Designing a minibinder for a grass SB domain protein

A phenylalanine lies in the middle of the helical surface that this binder is modelled to cover. The target is an SB domain-containing protein from the grass family, Poaceae, possibly just one domain of it. All structures and effects on binding here are computed, not measured.

Target sequence: MAYADAAALRTAREAEVDALFAVQAELRHRGEVVAQGVRKMGEEKEALERRLQDVMMATDVVEAWVMENNRRGSTQATEDAVEPADVLSRQMIDCTAADLALEDTIYALDKAIQEGSVPFDGYLRSVRALSREQFFHRALSAKVHTAQQQAKVASMAARAPQYAS

Starting binder sequence: MSDERDEEIREQIAILAARYEIHIGYTEAQIDFVRELRRRVIETGGDGDEPLEILDDLEGRLEGRIEILTDVQEEVVRELERQLRS

Backbone model:
């Protein structure tokens, strides 16, 4: 009687330990599924930069076409004025600051969801809306950078009359 | 013990789902931007066939990307929610 009771207790404790290891293995499997999703998302981040470049190239094509169509419709070729360098520098600072503020806001939302202080559906809607705004600031930054390069070229041509011999 | 691990995995799922939402939102904005460029071509007038072809191709690729991202997000979230309930 005493030996049977003790053996049954050891067998029950061994089964309990085995069940705990099975639960731990299942939790590790769930962690691996999440890790795979994170790796796939890293690939998407790299593709994101290429898509921005495609949009900016399309912008350049459209702007060039609009400029050419307006020239044919109104006047002979004229020298076009460009934005002053200090205005363009201010626009670049504003776009960059807005982009950084949006990154900080997303980071704060990530912390809030981890702390349980925001509901899941609201969290997802917020980060989606913030990323929409982020695109427009990055697109504007790319346009301002192009305008800064054009202003630099125009300024060099105006200050170097020996080129016009 | 297992409840604490489940909460950590739920937090990771939320972050992962949010990363898909970020890419979806960014791509939606790109589509809106391309549609605005199309409006500019149409309103300017003239022979805009080449810029319109470029914009149509780009919009189609971006819309296809939204479908892929949405499908993957739904699959990942659904699979992980299934595992948490088991």
């Amino acid at each position: 009687m005493a030996y049977a009771d003790a053996a049954a207790l050891r067998t029950a404790r061994e089964a309990e330990v085995d069940a705990l290891f099975a639960v731990q293995a299942e939790l590790r499997h769930r962690g691996e599924v999440v890790a795979q999703g994170v790796r796939k998302m890293g690939e998407e981040k790299e593709a994101l930069e290429r898509r921005l470049q495609d949009v900016m190239m399309a912008t350049d094509v459209v702007e060039a076409w609009v400029m050419e169509n307006n020239r044919r419709g109104s006047t002979q070729a004229t020298e076009d004025a460009v934005e002053p360098a200090d205005v363009l520098s201010r626009q670049m600072i504003d776009c960059t600051a807005a982009d950084l503020a949006l990154e900080d806001t997303i980071y704060a939302l990530d912390k809030a969801i981890q702390e349980g202080s925001v509901p899941f559906d609201g969290y997802l809607r917020s980060v989606r809306a913030l990323s929409r705004e982020q695109f427009f600031h990055r697109a504007l930054s790319a346009k301002v950078h192009t305008a800064q390069q054009q202003a630099k070229v125009a300024s060099m041509a105006a200050r170097a009359p020996q080129y016009a011999s | 013990m297992s409840d604490e691990r489940d909460e950590e995995i739920r937090e990771q799922i939320a972050i992962l789902a949010a990363r898909y939402e970020i890419h979806i939102g960014y791509t939606e904005a790109q589509i809106d931007f391309v549609r605005e460029l199309r409006r500019r071509v149409i309103e300017t007038g003239g022979d805009g066939d080449e810029p319109l072809e470029i914009l149509d191709d780009l919009e189609g690729r971006l819309e296809g990307r939204i479908e892929i991202l949405t499908d993957v997000q739904e699959e990942v979230v659904r699979e992980l929610e299934r595992q948490l309930r088991s």

That phenylalanine is the target's Phe135, and the first of the 86-residue binder's two helices runs across it. Each variant carries mutations in the reference, the best binder so far, and is compared with it.

1. What does Ile54Asn do in the binder's second helix? It is predicted to be very harmful, and the starting design remains the reference. Ile54 rests against the target's Val61, whereas the variant cannot be placed on the target with confidence. A polar amide probably suits this hydrophobic spot poorly, though it could also unsettle the binder's own helix.

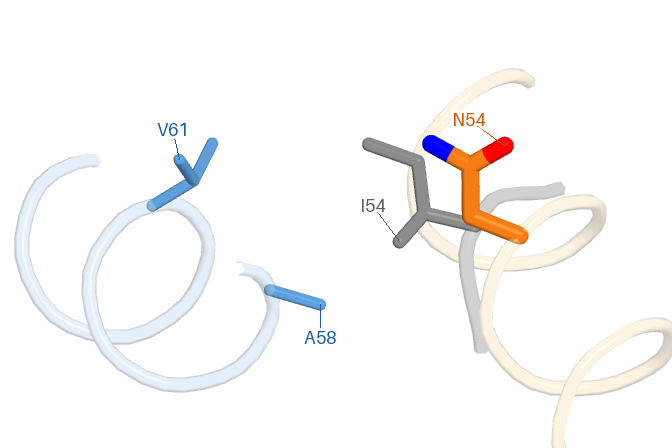
Ile54Asn beside the target's Ala58 and Val61, with the old side chain gray, the new one orange and target residues blue. The close-ups each come from a single predicted structure, whose polar contacts are dashed; some don't hold up in repeat predictions, and the text doesn't count them.

2. How does Gln30Tyr, in the first helix, fare? It is predicted to bind worse and is dropped. Gln30 touches the target's Val55 and Phe135, and tyrosine also reaches Leu48, Arg51 and Leu52. Meanwhile, the binder's Ile22 loses its contact with target Ile106 and its backbone hydrogen bond to Ser131. The ring may gain its extra contacts by pushing the helix out of position.

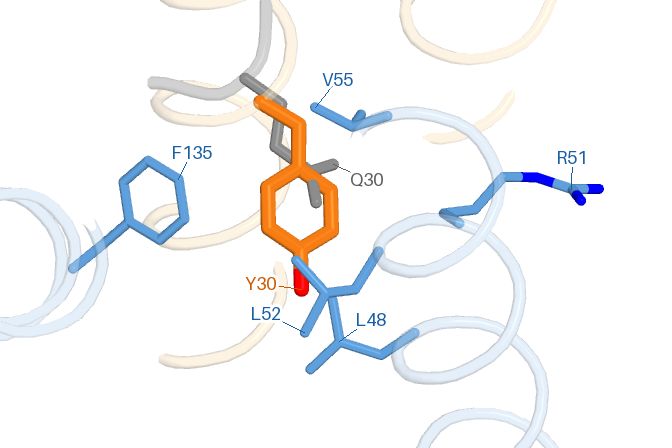
Gln30Tyr with the target's Leu48, Arg51, Leu52, Val55 and Phe135.

3. What follows from Phe33Leu, a turn further along? Predicted binding is reduced, so the reference stands. The binder's phenylalanine lies against the target's Val55, Phe135 and Phe136, and leucine keeps Val55 and Phe135 but no longer reaches Phe136. Hydrophobic character alone seems insufficient here, perhaps because a broad ring covers the target's paired phenylalanines better.

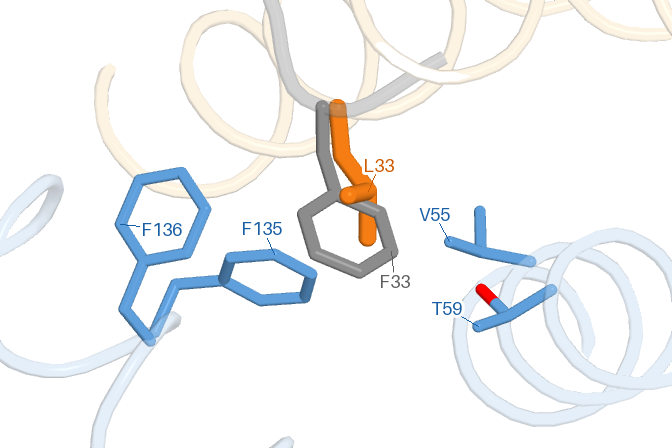
Phe33Leu with the target's Val55, Thr59, Phe135 and Phe136.

4. What about Phe33Tyr at the same position? It is predicted to improve binding and becomes the reference. The ring stays on the target's Phe135, gives up Val55 and Phe136, and meets Thr59, while the new hydroxyl can hydrogen-bond to Glu63 and Lys143. Tyrosine plausibly suits a hydrophobic patch with a polar rim, although those hydrogen bonds do not persist in later models.

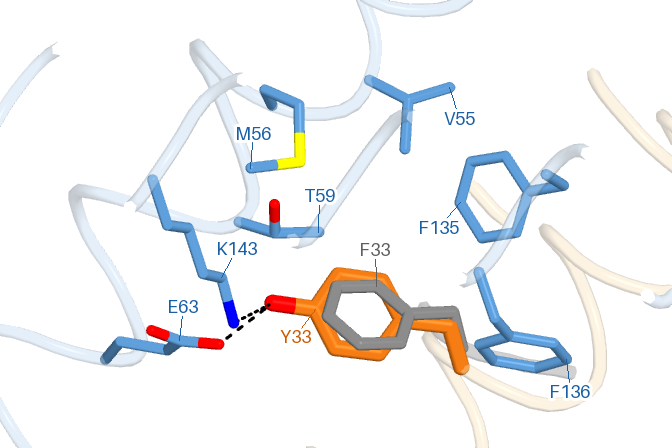
Phe33Tyr with target residues including Thr59, Glu63, Phe135 and Lys143.

5. How does the first helix respond to Glu11Leu + Glu21Asp + Asp32Met? The variant is far less likely to bind, by the model, and is discarded. In the reference, Glu11 touches the target's Gln114, Glu21 lies on Leu124 and forms a salt bridge with Arg128, and Asp32 pairs with Arg132. The mutations remove two negative charges and shorten the reach of another, but no reliable complex emerges to show which matters.

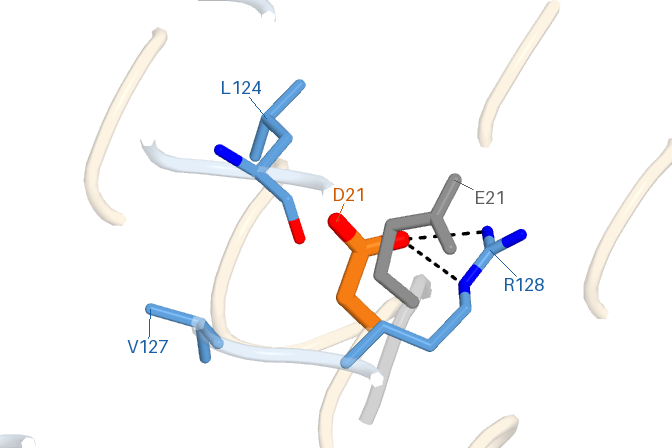
Glu21Asp with the target's Leu124, Val127 and Arg128.

6. What is the effect of Ala17Trp + Arg19Tyr + Gln30Lys? Together they are predicted to impair binding severely, and none is kept. Beforehand, Ala17 sits against the target's Leu124, Arg19 against Met41, and Gln30 against Val55 and Phe135. Tryptophan could crowd a space that fits a methyl group, and lysine brings charge to a hydrophobic patch. Both ideas are tentative, since the model finds no convincing arrangement for the variant.

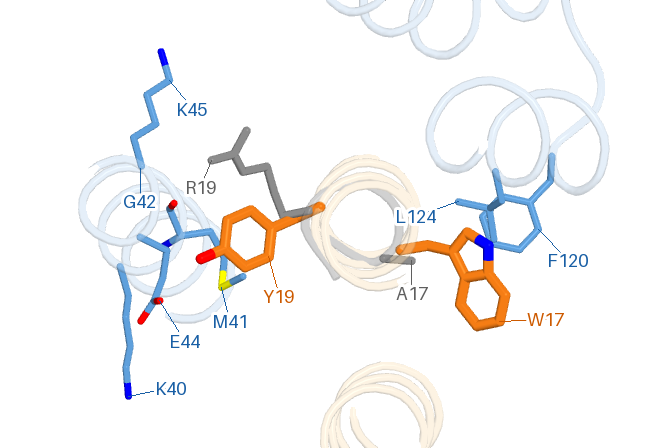
Arg19Tyr and Ala17Trp, laid onto the earlier design's pose, near target residues including Met41, Glu44, Phe120 and Leu124.

7. Where does Glu11Ile + Ala29Gly + Gln30Ala lead? This variant is predicted to bind better, and all three mutations join Tyr33 in the reference. Ile11 keeps the contact with the target's Gln114, now without a charge. Gly29 only grazes Arg132, Phe135 and Phe136, where alanine made fuller contact, and Ala30 keeps Phe135 but leaves Val55. Nearby, the binder's Tyr26 gains target Arg51 and its Tyr33 gains Met56. Smaller side chains may let the helix settle around Phe135, but no single mutation can be credited.

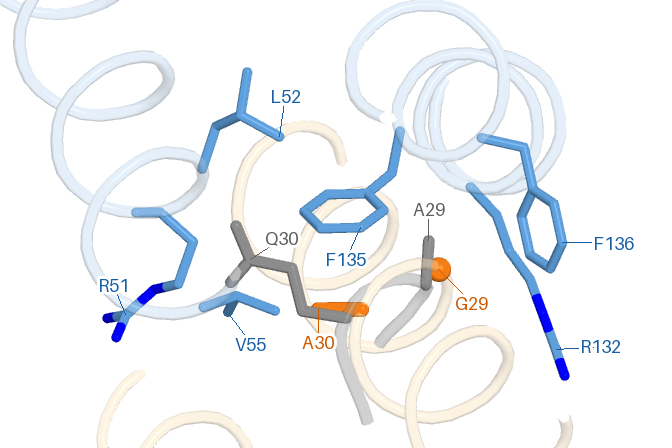
Gln30Ala and Ala29Gly with target residues including Val55, Arg132, Phe135 and Phe136.

8. What happens with Ile11Glu + Tyr26Asp + Tyr33Arg? Predicted binding is greatly reduced, leaving the reference as it was. Tyr26 spans the target's Leu48, Arg51, Gln134, Phe135 and Arg138, while aspartate hardly reaches the surface. Arg33 trades tyrosine's packing around Phe135 for a hydrogen bond to target Thr59 and salt bridges to Asp60 and Glu63, and it comes near the like-charged Lys143. Glu11 still touches Gln114. The new charge pairs apparently cannot replace two aromatic rings, though the individual costs are unknown.

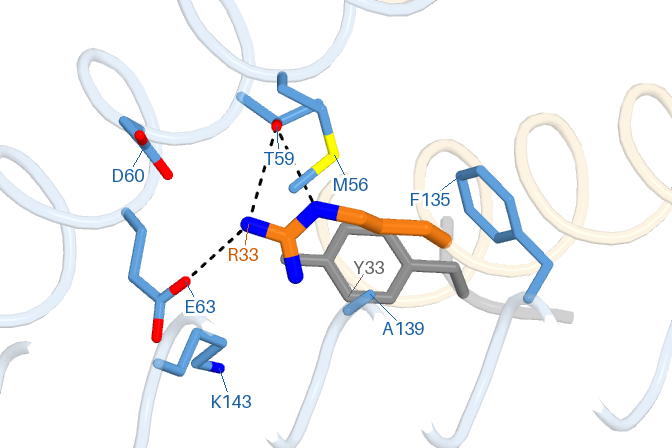
Tyr33Arg with target residues including Thr59, Asp60, Glu63, Phe135 and Lys143.

9. How does Arg19Leu + Asp47Glu + Pro51Lys compare? It is predicted to bind much worse and is set aside, with no dependable placement on the target. In the reference, Arg19 forms salt bridges with the target's Glu44 and Asp110, which leucine cannot do. Asp47, in the binder's loop, just brushes target Trp65, while Pro51, early in the second helix, nestles against Val62 and Trp65. Losing either the charge pairs or proline's compact ring could contribute.

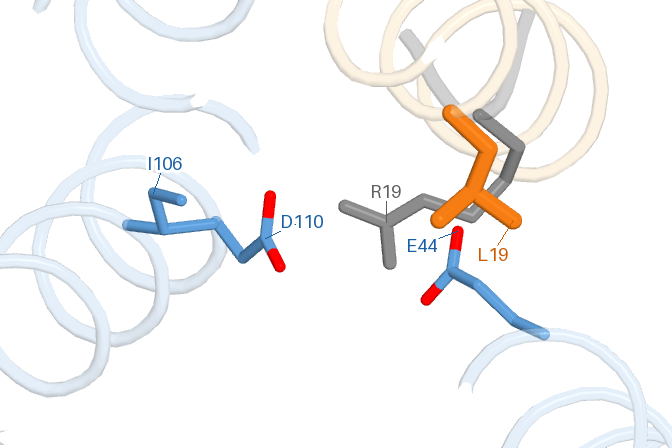
Arg19Leu, laid onto the earlier design's pose, with the target's Glu44, Ile106 and Asp110.

10. What comes of Ala18Trp in the first helix? It is predicted to be strongly harmful and is not retained. Alanine touches the target's Tyr123, and tryptophan extends to Leu109, Asp110, Ile113 and Val127 as well. However, the binder's Ile15 parts from target Ile113, Arg19 from Glu44, and Tyr26 from Arg51. The large indole probably acts as a wedge, disturbing contacts along the helix.

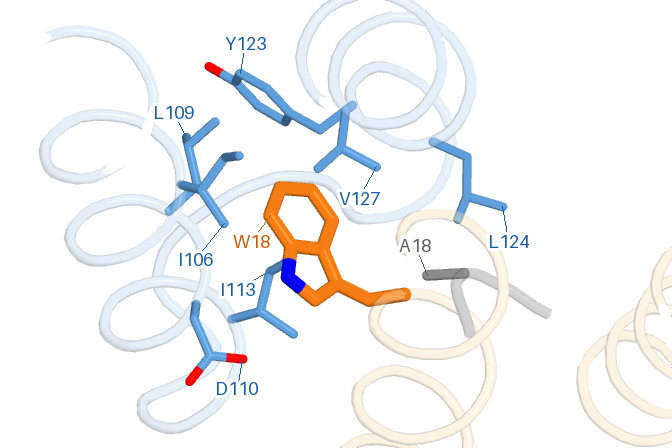
Ala18Trp with target residues including Leu109, Asp110, Ile113, Tyr123 and Val127.

11. Does Asp32Asn make a difference? Predicted binding is essentially unchanged, and the reference keeps its aspartate. Asp32 forms a salt bridge with the target's Arg132 and touches Phe136, while neutral asparagine has only a glancing contact with Arg132. This bridge therefore seems to contribute little, perhaps because water competes for both charges.

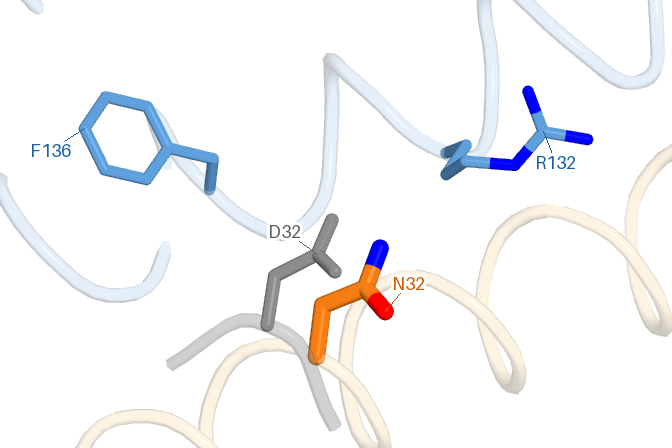
Asp32Asn with the target's Arg132 and Phe136.

12. What does the model make of Ala30Ile + Tyr33Ile + Val34His? The combination is predicted to impair binding greatly and goes no further. Ile30 adds the target's Leu52 to its Phe135 contact, and His34 hydrogen-bonds to Thr59, which valine scarcely reached. Ile33 holds on to Phe135 but loses tyrosine's contacts with Met56, Thr59, Phe136 and Ala139. That loss echoes Phe33Leu and suggests again that a ring is preferred, though the other mutations may share the cost.

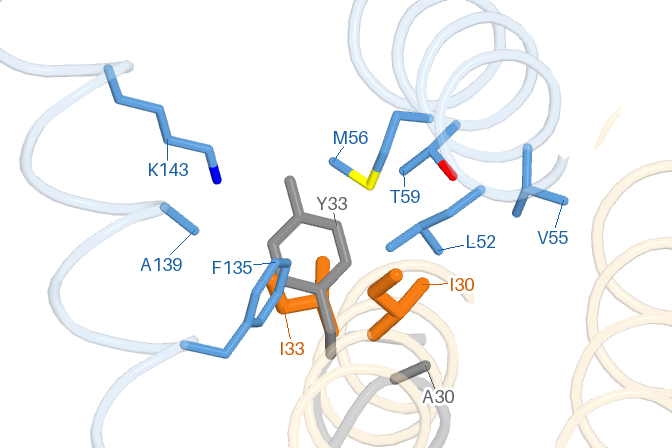
Tyr33Ile and Ala30Ile with target residues including Leu52, Met56, Thr59, Phe135 and Ala139.

13. And Ala30Ile on its own? The variant is less likely to bind, by the model, so alanine stays. Isoleucine touches the target's Val55 as well as Phe135, but the binder's Tyr26 loses target Arg51, Ile15 loses Ile113, and Arg19 loses Glu44. As with Gln30Tyr, bulk here appears to shift the helix. The drop is smaller than in the preceding variant, implying that Tyr33Ile, Val34His or both added to that one.

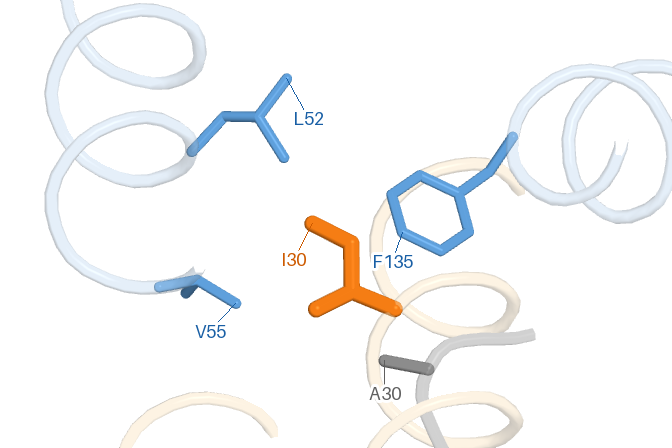
Ala30Ile with the target's Leu52, Val55 and Phe135.

14. What results from Ile11Glu + Glu21Asp + Gly25Ala? Binding is predicted to be far worse, and the reference is unchanged. Glu11 has no stable target contact, where isoleucine touched Gln114. Asp21 retains the target's Leu124 and the salt bridge to Arg128, but no longer packs along that arginine. Ala25 presses on Arg128, where glycine only skimmed Arg128, Ser131 and Arg132. Even a methyl group may crowd this close approach, but these modest contact changes do not clearly explain so large a drop.

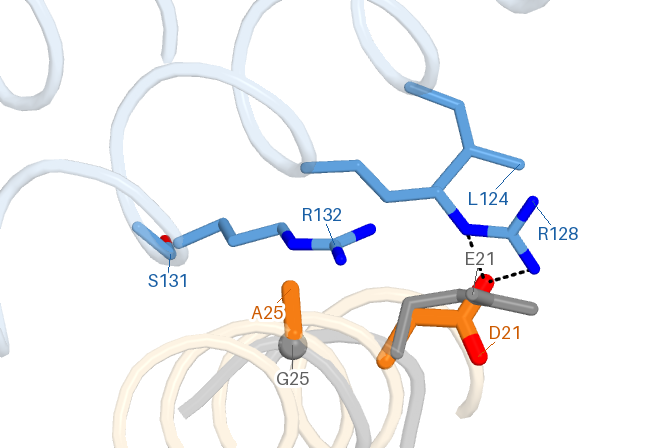
Glu21Asp and Gly25Ala, with the old binder laid onto the new pose, beside the target's Leu124, Arg128, Ser131 and Arg132.

15. What does Asp32Glu do? It is predicted to be harmless but no real help, so it is not adopted. The longer side chain preserves both the salt bridge with the target's Arg132 and the contact with Phe136. Taken with Asp32Asn, this suggests a position tolerant of small changes in length or charge.

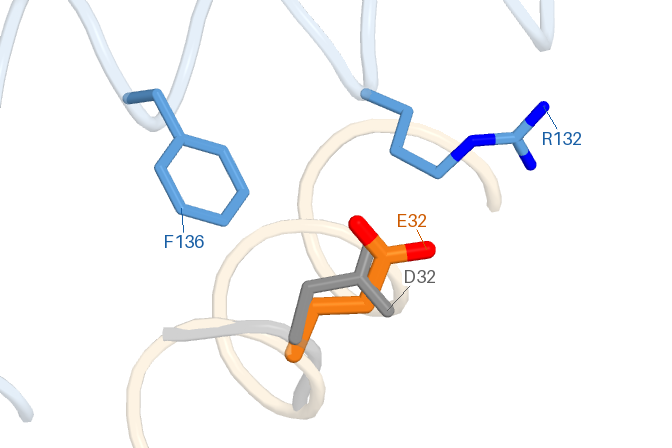
Asp32Glu with the target's Arg132 and Phe136.

The best design overall is variant 7, which carries Glu11Ile + Ala29Gly + Gln30Ala + Phe33Tyr. It is predicted to bind far better than the starting design, with a confidently modelled interface.

Final binder sequence: MSDERDEEIRIQIAILAARYEIHIGYTEGAIDYVRELRRRVIETGGDGDEPLEILDDLEGRLEGRIEILTDVQEEVVRELERQLRS

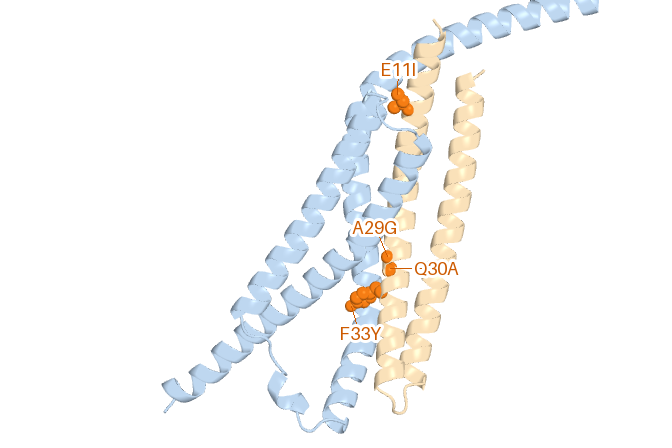
The whole final complex, with the target pale blue, the binder pale orange and side chains that differ from the start as orange spheres.

For this target, the predictions favor aromatic rings around Phe135 with small side chains between them. At binder position 33, tyrosine does better than phenylalanine, and phenylalanine better than leucine. Tyr26 covers the other side, although it was only replaced alongside other mutations. Alanine suits position 30, and alanine is preferred to tryptophan at 18. Gly25, Gly29 and Ile11 belong to the best design, but their separate effects are untested.

Further out, the predictions favor a hydrophobic residue at binder position 54, near the target's Val61 and Val62. The binder's Arg19, paired with target Glu44 and Asp110, and its Glu21, paired with Arg128, look worth keeping, on evidence from combined mutations only. Position 32 accepts aspartate, glutamate or asparagine. The changes to avoid are added bulk at 18 or 30, loss of the ring at 33 and a polar amide at 54, even when the new side chain touches more of the target.